# Fitting a Helical Minibinder to a DUF4265 Domain Protein

## The site and the starting design

A tryptophan in a loop near the target's C-terminal end stands out at this site, a broad aromatic surface with acidic residues close by. The target is a DUF4265 domain-containing protein from Micrococcaceae, and the binder is a 94-residue helical minibinder. Every structure and every outcome described here was computed; none was measured in a laboratory.

Target sequence: MVKISDNRFFVYFRRGAAGIVDAREALAIHDLSTAEVGDESFSVVAEGLSFQVWLDESAQAADQARIAAEDSGIAALAACDTRFLVEVADLPAALDEINTMMELQGALQDACNGFLVLAWNGGVVEPWDVSS

Starting binder sequence: MSKREKRLEKLYNLLLAAKKKDKKGVKKYVEELSGFKISDIPEEFKEPEKIKKLPRKYFLHRPVVELENKGFDAAYKRVKKIYERAKIISRPAQ

Co-folded model of the target and the binder:
Amino acid sequence: MVKISDNRFFVYFRRGAAGIVDAREALAIHDLSTAEVGDESFSVVAEGLSFQVWLDESAQAADQARIAAEDSGIAALAACDTRFLVEVADLPAALDEINTMMELQGALQDACNGFLVLAWNGGVVEPWDVSS
Amino acid sequence: MSKREKRLEKLYNLLLAAKKKDKKGVKKYVEELSGFKISDIPEEFKEPEKIKKLPRKYFLHRPVVELENKGFDAAYKRVKKIYERAKIISRPAQ
């Protein structure tokens, strides 16, 4: 049986570094429009791709950051206690248009100086350089 | 070859062009990957201090701006960051 992929990615950071407003402002710099804005969420539609972004300040964010730090060997990740949780509606399509997803990921990382963690393959990308 | 594999191959070729100091190759692969000609970049985004404000569709043109302003070593470093991150993101599900 083909394993069902987890189509989420996370940007982990320390509480207080960013909120929904900061994330939306960072996306606007990169010409990524946001819609369906709530207190802790918004959606992004770009290039036929759809992403749902959640601000997760729950204890689960800190617990998962520690697990990710152990799994990756990146100790700084264990200090994170908040995350943007992003659901990718169609991961294969987003990977085929990888530039769009990379810009969204980089913008969110820039907003909070955060660590990108990919649910589908366990990959970790340290905070994105703003000059990237 | 899948669409993502073809894009990764083009990114690798862009990296090689920057390493070989092949300016024509760098511009060629950037245009192929982005779908936009270098000449289509608005003039206000060609300056180094404005590169952080480049709209998403011009993200792959950053190496060309770096090349024109700082030389091949800077362009290579930027392409390498893009390529390595794209490789991590594109790895198959576990």
């Amino acid at each position: 049986m083909v394993k069902i992929s987890d189509n989420r990615f996370f940007v982990y950071f320390r509480r207080g570094a960013a909120g929904i407003v900061d994330a939306r402002e960072a996306l606007a710099i990169h010409d990524l429009s946001t819609a369906e804005v709530g207190d802790e969420s918004f959606s992004v539609v770009a290039e036929g791709l759809s992403f749902q972004v959640w601000l997760d300040e729950s204890a689960q964010a800190a617990d998962q950051a520690r697990i990710a730090a152990e799994d990756s060997g990146i100790a700084a990740l264990a200090a994170c206690d908040t995350r943007f949780l992003v659901e990718v509606a169609d991961l294969p399509a987003a990977l085929d248009e990888i530039n769009t997803m990379m810009e969204l990921q980089g913008a969110l990382q820039d907003a909070c100086n955060g660590f990108l963690v990919l649910a589908w393959n366990g990959g970790v990308v340290e905070p994105w350089d703003v000059s990237s | 070859m899948s669409k993502r594999e073809k894009r990764l191959e083009k990114l690798y070729n862009l990296l090689l062009a920057a390493k070989k100091k092949d300016k024509k190759g760098v511009k060629k692969y950037v245009e192929e990957l982005s779908g936009f000609k270098i000449s289509d970049i608005p003039e206000e985004f060609k300056e180094p201090e404005k590169i952080k404000k480049l709209p998403r569709k011009y993200f792959l043109h950053r190496p060309v701006v770096e090349l024109e302003n700082k030389g091949f070593d800077a362009a290579y470093k930027r392409v390498k960051k893009i390529y390595e991150r794209a490789k991590i993101i594109s790895r198959p599900a576990q």

The tryptophan is Trp128. Around it lie the target's acidic Asp110 and Asp129, a nonpolar patch that includes Ile98, Met102 and Leu118, and a strand containing Gly123 and Val125. In the starting model, the binder's helix 4 covered much of the patch and strand, while its helix 1 met the target's Asp96 and Glu97. Each design below was compared with the running best, which at first was the starting design.

## Helix 3 and the loop before it

The first change, p.Lys70Phe, lay in the binder's helix 3. Lys70 made no steady contact with the target. With p.Lys70Phe introduced, the affinity of the binder for the target was predicted to rise, and the change was kept. Phe70 made no steady contact either. New contacts appeared elsewhere, including a salt bridge from the binder's Lys57 to the target's Asp31, but nothing at position 70 itself explains the gain.

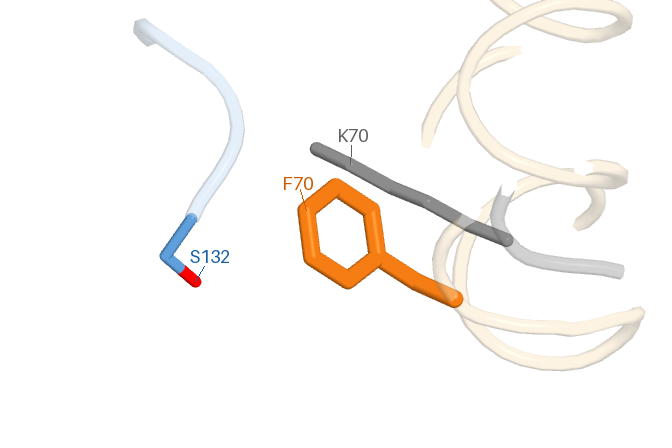
Close-up of p.Lys70Phe near the target's Ser132, with the old side chain in gray, the new one in orange and the target's residues in blue. Dashes in these pictures mark polar contacts in a single prediction; only those that persist from model to model count as bonds in the text.

The next design carried p.Arg56Leu, in the loop before helix 3. Arg56 lay against the target's His30, Glu103, Gly106 and Trp128, formed a salt bridge with Asp110, and hydrogen-bonded to His30 through its backbone. With p.Arg56Leu, the hold of the binder on the target was predicted to tighten by a large margin, and leucine entered the running best. Leu56 kept the backbone bond and rested on His30, Glu103, Gly106 and Ala107. It gave up the salt bridge and the contact with Trp128, so the contacts do not account for the gain.

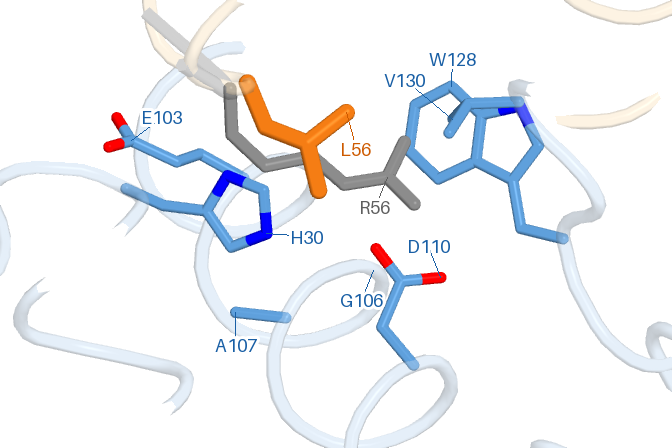
Close-up of p.Arg56Leu beside the target's His30, Glu103, Asp110 and Trp128.

Three changes came together in p.Ser34Ala/p.Lys57Ile/p.Ile89Ala. In helix 2, Ser34 only grazed the target's Asn99. In the loop, Lys57 paired with Asp31. In helix 4, Ile89 sat against the target's Ile98, Met102 and Leu118, and its backbone bonded to Trp120. The predicted affinity of the triple variant, set against the running best, came out far behind, and the design was dropped. The model gave no reliable placement, so there are no new contacts to read. Lost charge at 57 and lost bulk at 89 may both have mattered, but the two cannot be separated.

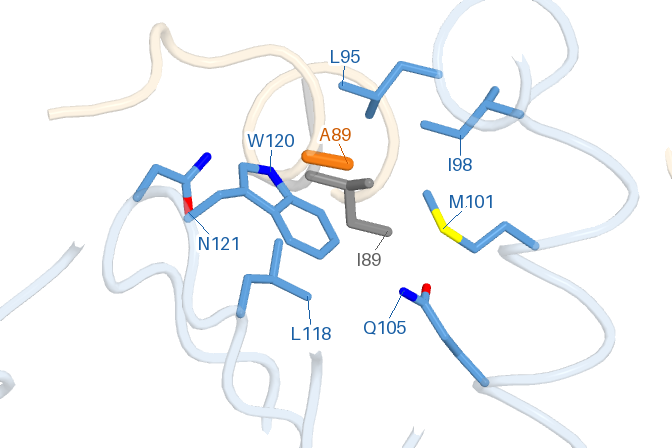
Close-up of p.Ile89Ala near the target's Ile98, Met101, Leu118 and Trp120.

Another triple, p.Leu56Lys/p.Val65Leu/p.Lys87Arg, started from the running best with Leu56 in place. Val65 in helix 3 and Lys87 in helix 4 had no steady target contact. With these changes introduced, the affinity of the binder for the target was predicted to rise, and all three were carried forward. Lys56 kept the backbone bond to His30, regained Trp128 and formed a salt bridge with Asp110; positions 65 and 87 still touched nothing steadily. Opposite charges probably favor lysine beside Asp110, though Arg56 had made the same pairing and was predicted to be weaker than leucine. The gain belongs to the set.

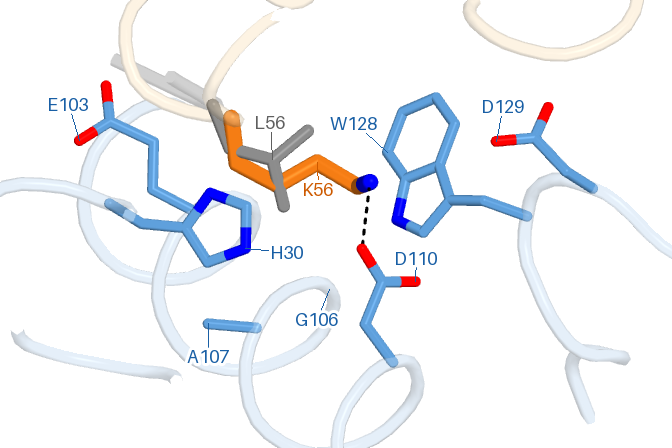
Close-up of p.Leu56Lys beside the target's His30, Glu103, Asp110 and Trp128.

## Helix 4 over the nonpolar patch

Position 89 was next changed alone, as p.Ile89Glu. In the running best, Ile89 lay against the target's Ile98 and Leu118, with its backbone bonded to Trp120. With p.Ile89Glu, the hold of the binder on the target was predicted to loosen greatly, and isoleucine stayed. Glu89 still touched Ile98 and Leu118 and gained a hydrogen bond to Gln105, but the backbone bond to Trp120 was gone. A charged side chain probably suits this nonpolar patch poorly.

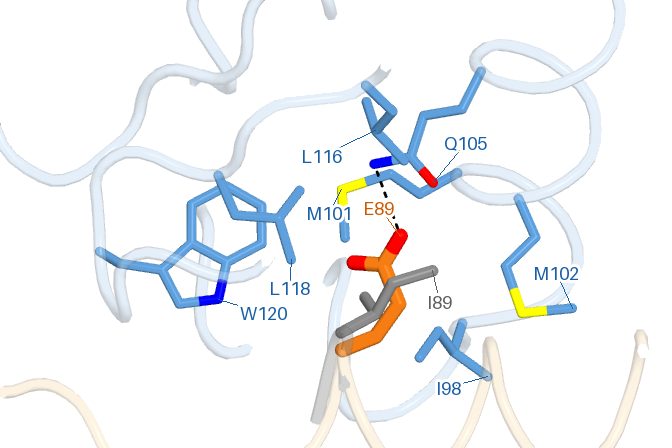
Close-up of p.Ile89Glu over the target's Ile98, Gln105, Leu118 and Trp120.

The same isoleucine, with the same contacts, was then exchanged for a longer nonpolar side chain in p.Ile89Met. The predicted affinity of the p.Ile89Met variant, set against the running best, came out far behind, and it was not adopted. Met89 kept the backbone bond and touched more of the target: Ile98, Met101, Met102, Gln105 and Leu118. Contact alone therefore does not explain the drop; methionine's greater length may fit less well here.

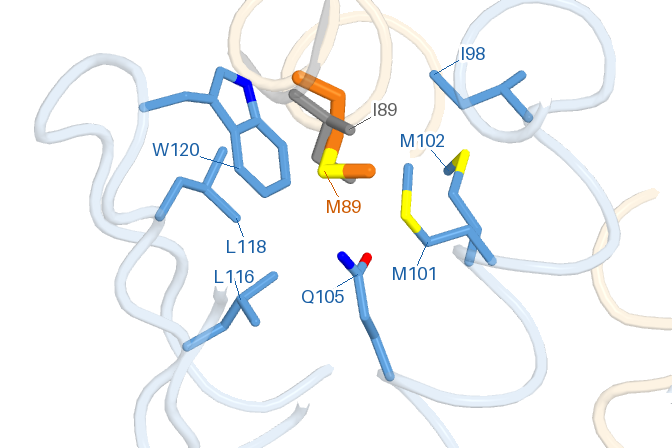
Close-up of p.Ile89Met over the target's Ile98, Met101, Met102 and Leu118.

One turn earlier in helix 4, p.Arg85Tyr replaced a side chain that lay on the target's Met102, Val125 and Trp128 and hydrogen-bonded to Gln109 and to the backbone of Glu126. With p.Arg85Tyr introduced, the affinity of the binder for the target was predicted to fall steeply, and arginine was retained. Tyr85 still covered Met102, Val125 and Trp128, added Leu116, and bonded to Gln105 instead. Tyrosine lacks arginine's positive charge and replaced its two hydrogen bonds with one, which may explain the loss.

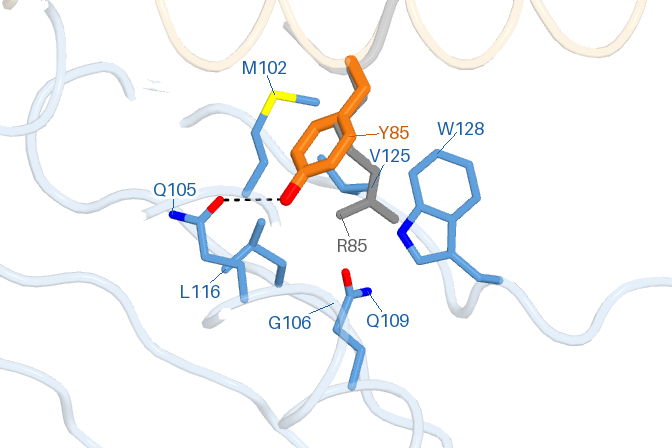
Close-up of p.Arg85Tyr near the target's Met102, Gln105, Gln109 and Trp128.

## The loop by His30 and Asp110

The design p.Lys56Arg/p.Lys57Gly/p.Tyr83Leu returned to the loop. Lys56 had the contacts described above, Lys57 lay against the target's Asp31, and Tyr83 in helix 4 had no steady contact. With these three changes, the hold of the binder on the target was predicted to loosen greatly, so the running best stood. Arg56 kept Gly106 and Trp128 but lost its salt bridge with Asp110, bonding to that residue through its backbone instead. Gly57 bonded to His30 through its backbone, and Leu83 touched nothing steadily. Having no side chain, glycine cannot replace lysine's packing on Asp31, though the fault cannot be assigned to one change.

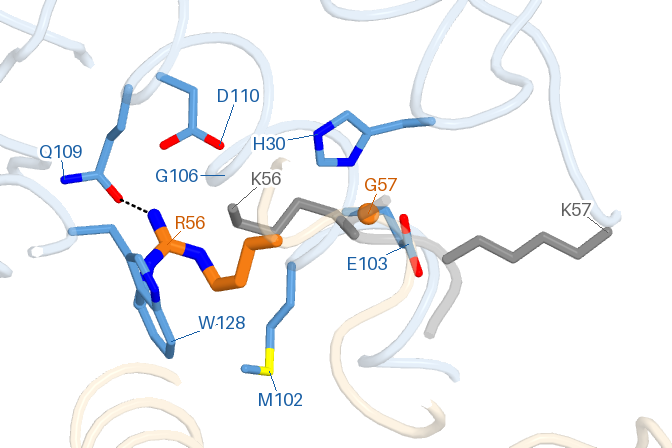
Close-up of p.Lys56Arg/p.Lys57Gly by the target's His30, Gly106, Asp110 and Trp128.

Arginine at 56 also appeared in p.Lys56Arg/p.Ala86Val/p.Arg91Tyr. Ala86, in helix 4, touched the target's Met102, while Arg91, in the loop after it, lay on Asn121 and bonded to it through its backbone. The predicted affinity of this variant, set against the running best, came out behind, and none of its changes was kept. Arg56 held all of lysine's contacts and added a salt bridge with Asp129; Val86 and Tyr91 kept the contacts of the residues they replaced. Only the binder's Lys57 let go of Asp31, which is too little to explain the result.

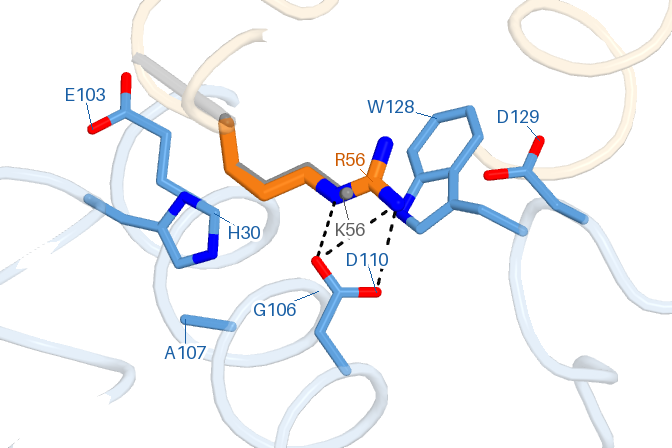
Close-up of p.Lys56Arg beside the target's His30, Glu103, Asp110 and Asp129.

## From Asn99 to the strand at Gly123

In helix 1, p.Arg7Leu removed a side chain that hydrogen-bonded to the target's Asn99. With p.Arg7Leu introduced, the affinity of the binder for the target was predicted to fall sharply, and arginine stayed. Leu7 rested on Ile98 instead, while the binder's Leu33 and Phe59 also lost contact with Asn99. Leucine's nonpolar side chain cannot hydrogen-bond to Asn99, a likely part of the cost.

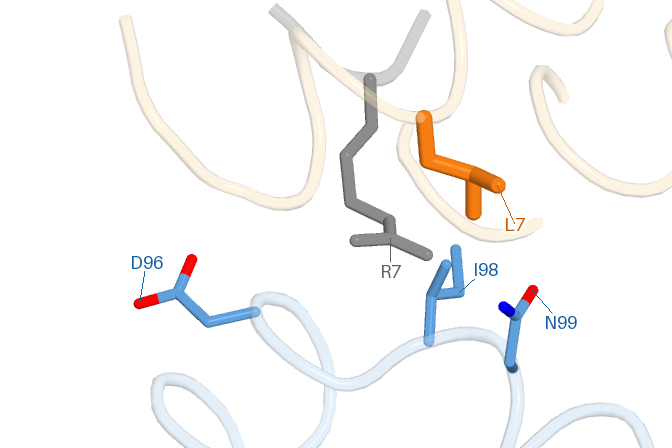
Close-up of p.Arg7Leu near the target's Asp96, Ile98 and Asn99.

Helix 4 meets the strand at Ile88, which lay on the target's Gly123 and Val125 and bonded to Asn121 through its backbone. The change was p.Ile88Trp. With it, the hold of the binder on the target was predicted to loosen greatly, and isoleucine was kept. Trp88 retained the backbone bond and Gly123, and its side chain bonded to the backbone of Val124, but contact with Val125 was lost. Tryptophan is probably too bulky here.

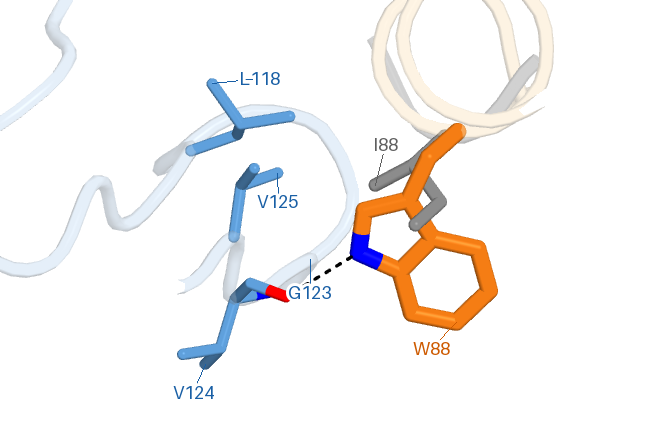
Close-up of p.Ile88Trp against the target's Gly123, Val124 and Val125.

Two residues along, p.Ser90Asn altered a small side chain that just brushed the target's Leu95 and Ile98. The predicted affinity of the p.Ser90Asn variant, set against the running best, came out far behind, and serine remained. Asn90 made the same light contacts and grazed Asn121 as well. A larger polar group beside two nonpolar residues may be unwelcome, though such faint contacts explain little.

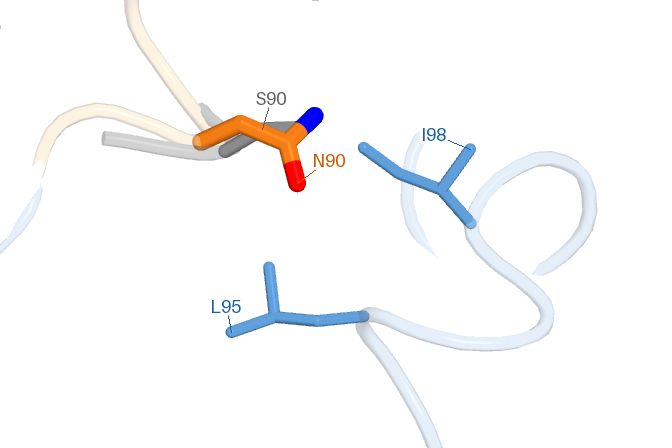
Close-up of p.Ser90Asn near the target's Leu95 and Ile98.

## The loops and the C-terminal tail

The design p.Glu43Lys/p.Lys56Arg/p.Lys57Phe combined three loop changes. Glu43 touched nothing steadily, Lys56 spanned the target's His30 to Trp128 and paired with Asp110, and Lys57 lay on Asp31. With these changes introduced, the affinity of the binder for the target was predicted to fall sharply, and the set was rejected. Arg56 turned to Leu32 and a salt bridge with Glu47, losing Asp110 and Trp128; Lys43 and Phe57 had no steady contact. Phenylalanine lacks the charge that suits Asp31, but the three effects cannot be untangled.

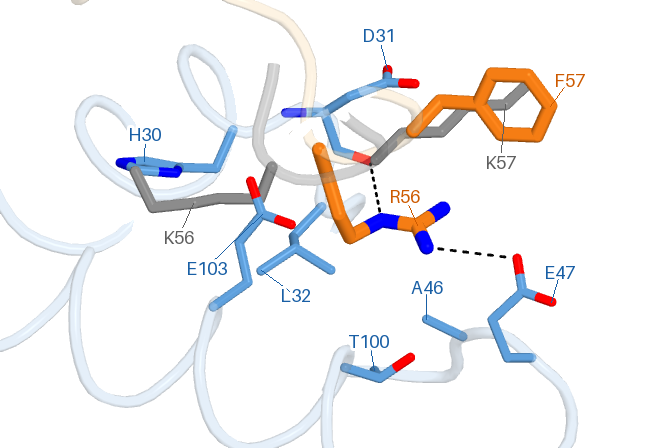
Close-up of p.Lys56Arg/p.Lys57Phe near the target's His30, Asp31, Glu47 and Glu103, with the old binder laid onto the new pose.

Three established contacts were altered in p.Leu33Trp/p.Phe59Asn/p.Ile88Ala. Leu33, in helix 2, bonded to the target's Asn99 through its backbone; Phe59, in helix 3, covered Asn99, Met102, Glu103 and Trp128; Ile88 held the strand as before. With the three changes, the hold of the binder on the target was predicted to loosen greatly, and the running best was unchanged. No dependable placement emerged, so the new contacts are unknown. Asparagine and alanine both offer less nonpolar surface, a plausible but unisolated cause.

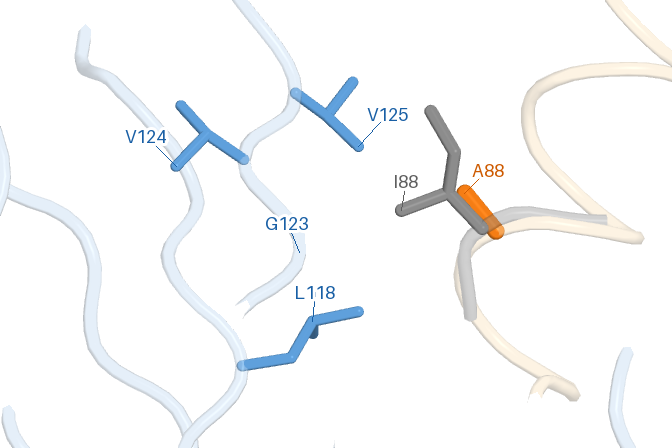
Close-up of p.Ile88Ala near the target's Leu118, Gly123, Val124 and Val125.

In the loop before helix 3, p.Pro55Ile replaced a proline that only skimmed the target's Ile29 and His30. The predicted affinity of the p.Pro55Ile variant, set against the running best, came out far behind, and proline stayed. Ile55 had no steady contact. Farther away, the binder's Arg4 lost its salt bridge with Asp96 and Arg7 its bond to Asn99. Why a change at 55 should disturb them is not clear from the contacts.

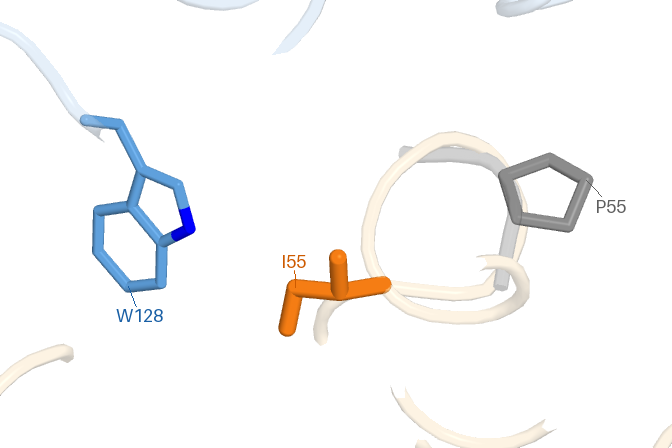
Close-up of p.Pro55Ile near the target's Trp128, with the old binder laid onto the new pose.

Near the C-terminus, p.Gln94His changed a side chain that lightly touched the target's Trp120. With p.Gln94His introduced, the affinity of the binder for the target was predicted to hold steady, and glutamine was kept. His94 brushed Trp120 and Asn121. Both side chains are polar and lie at the margin of the contact, which fits the small effect.

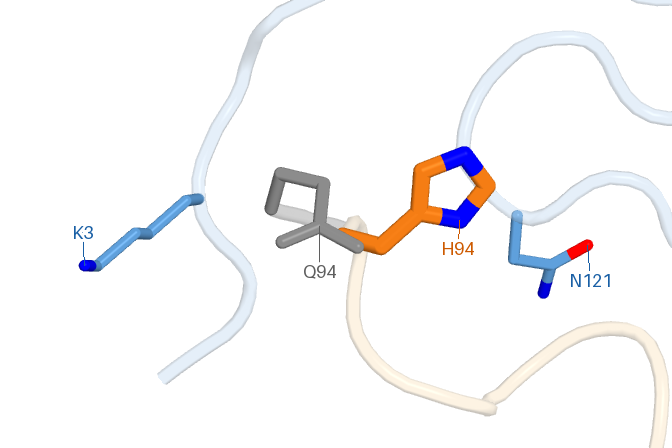
Close-up of p.Gln94His near the target's Asn121 and Lys3.

## The final design

The overall best was the design that introduced Lys56, Leu65 and Arg87 while retaining Phe70. Its predicted affinity was far ahead of the starting design's.

Final binder sequence: MSKREKRLEKLYNLLLAAKKKDKKGVKKYVEELSGFKISDIPEEFKEPEKIKKLPKKYFLHRPVLELENFGFDAAYKRVKKIYERARIISRPAQ

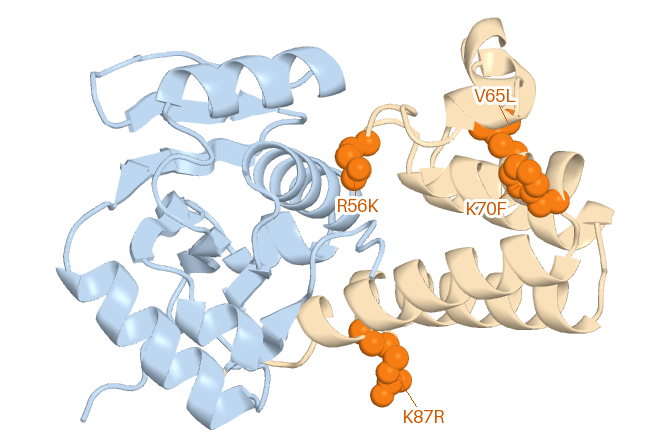
The whole final complex, with the target in pale blue, the binder in pale orange and the side chains that differ from the start as orange spheres.

## What this target wants from a binder

The predictions favor a compact, branched nonpolar side chain at binder position 89, over the target's Ile98 and Leu118: glutamate and methionine each cost much on their own. Isoleucine is likewise favored at 88, where tryptophan fared badly alone; alanine failed at both positions, but only in company. Phe59 covers Met102 and Trp128, yet its one replacement also came in a group.

Polar and charged partners matter around this core. Arginine is favored at 85 over tyrosine, and at 7, beside Asn99, over leucine. Lysine at 56 sits well near Asp110, but leucine also did well there, so charge is not the whole story; arginine was weaker than leucine in the direct comparison, and its later failures came in combinations. Lysine at 57 suits Asp31, though its replacements were never tested alone.

The predictions also advise against enlarging Ser90 to asparagine or replacing Pro55 with isoleucine, light as their contacts are. Position 94 appears tolerant. Finally, Phe70 helped without touching the target, a reminder that a contact list does not capture everything behind a predicted gain.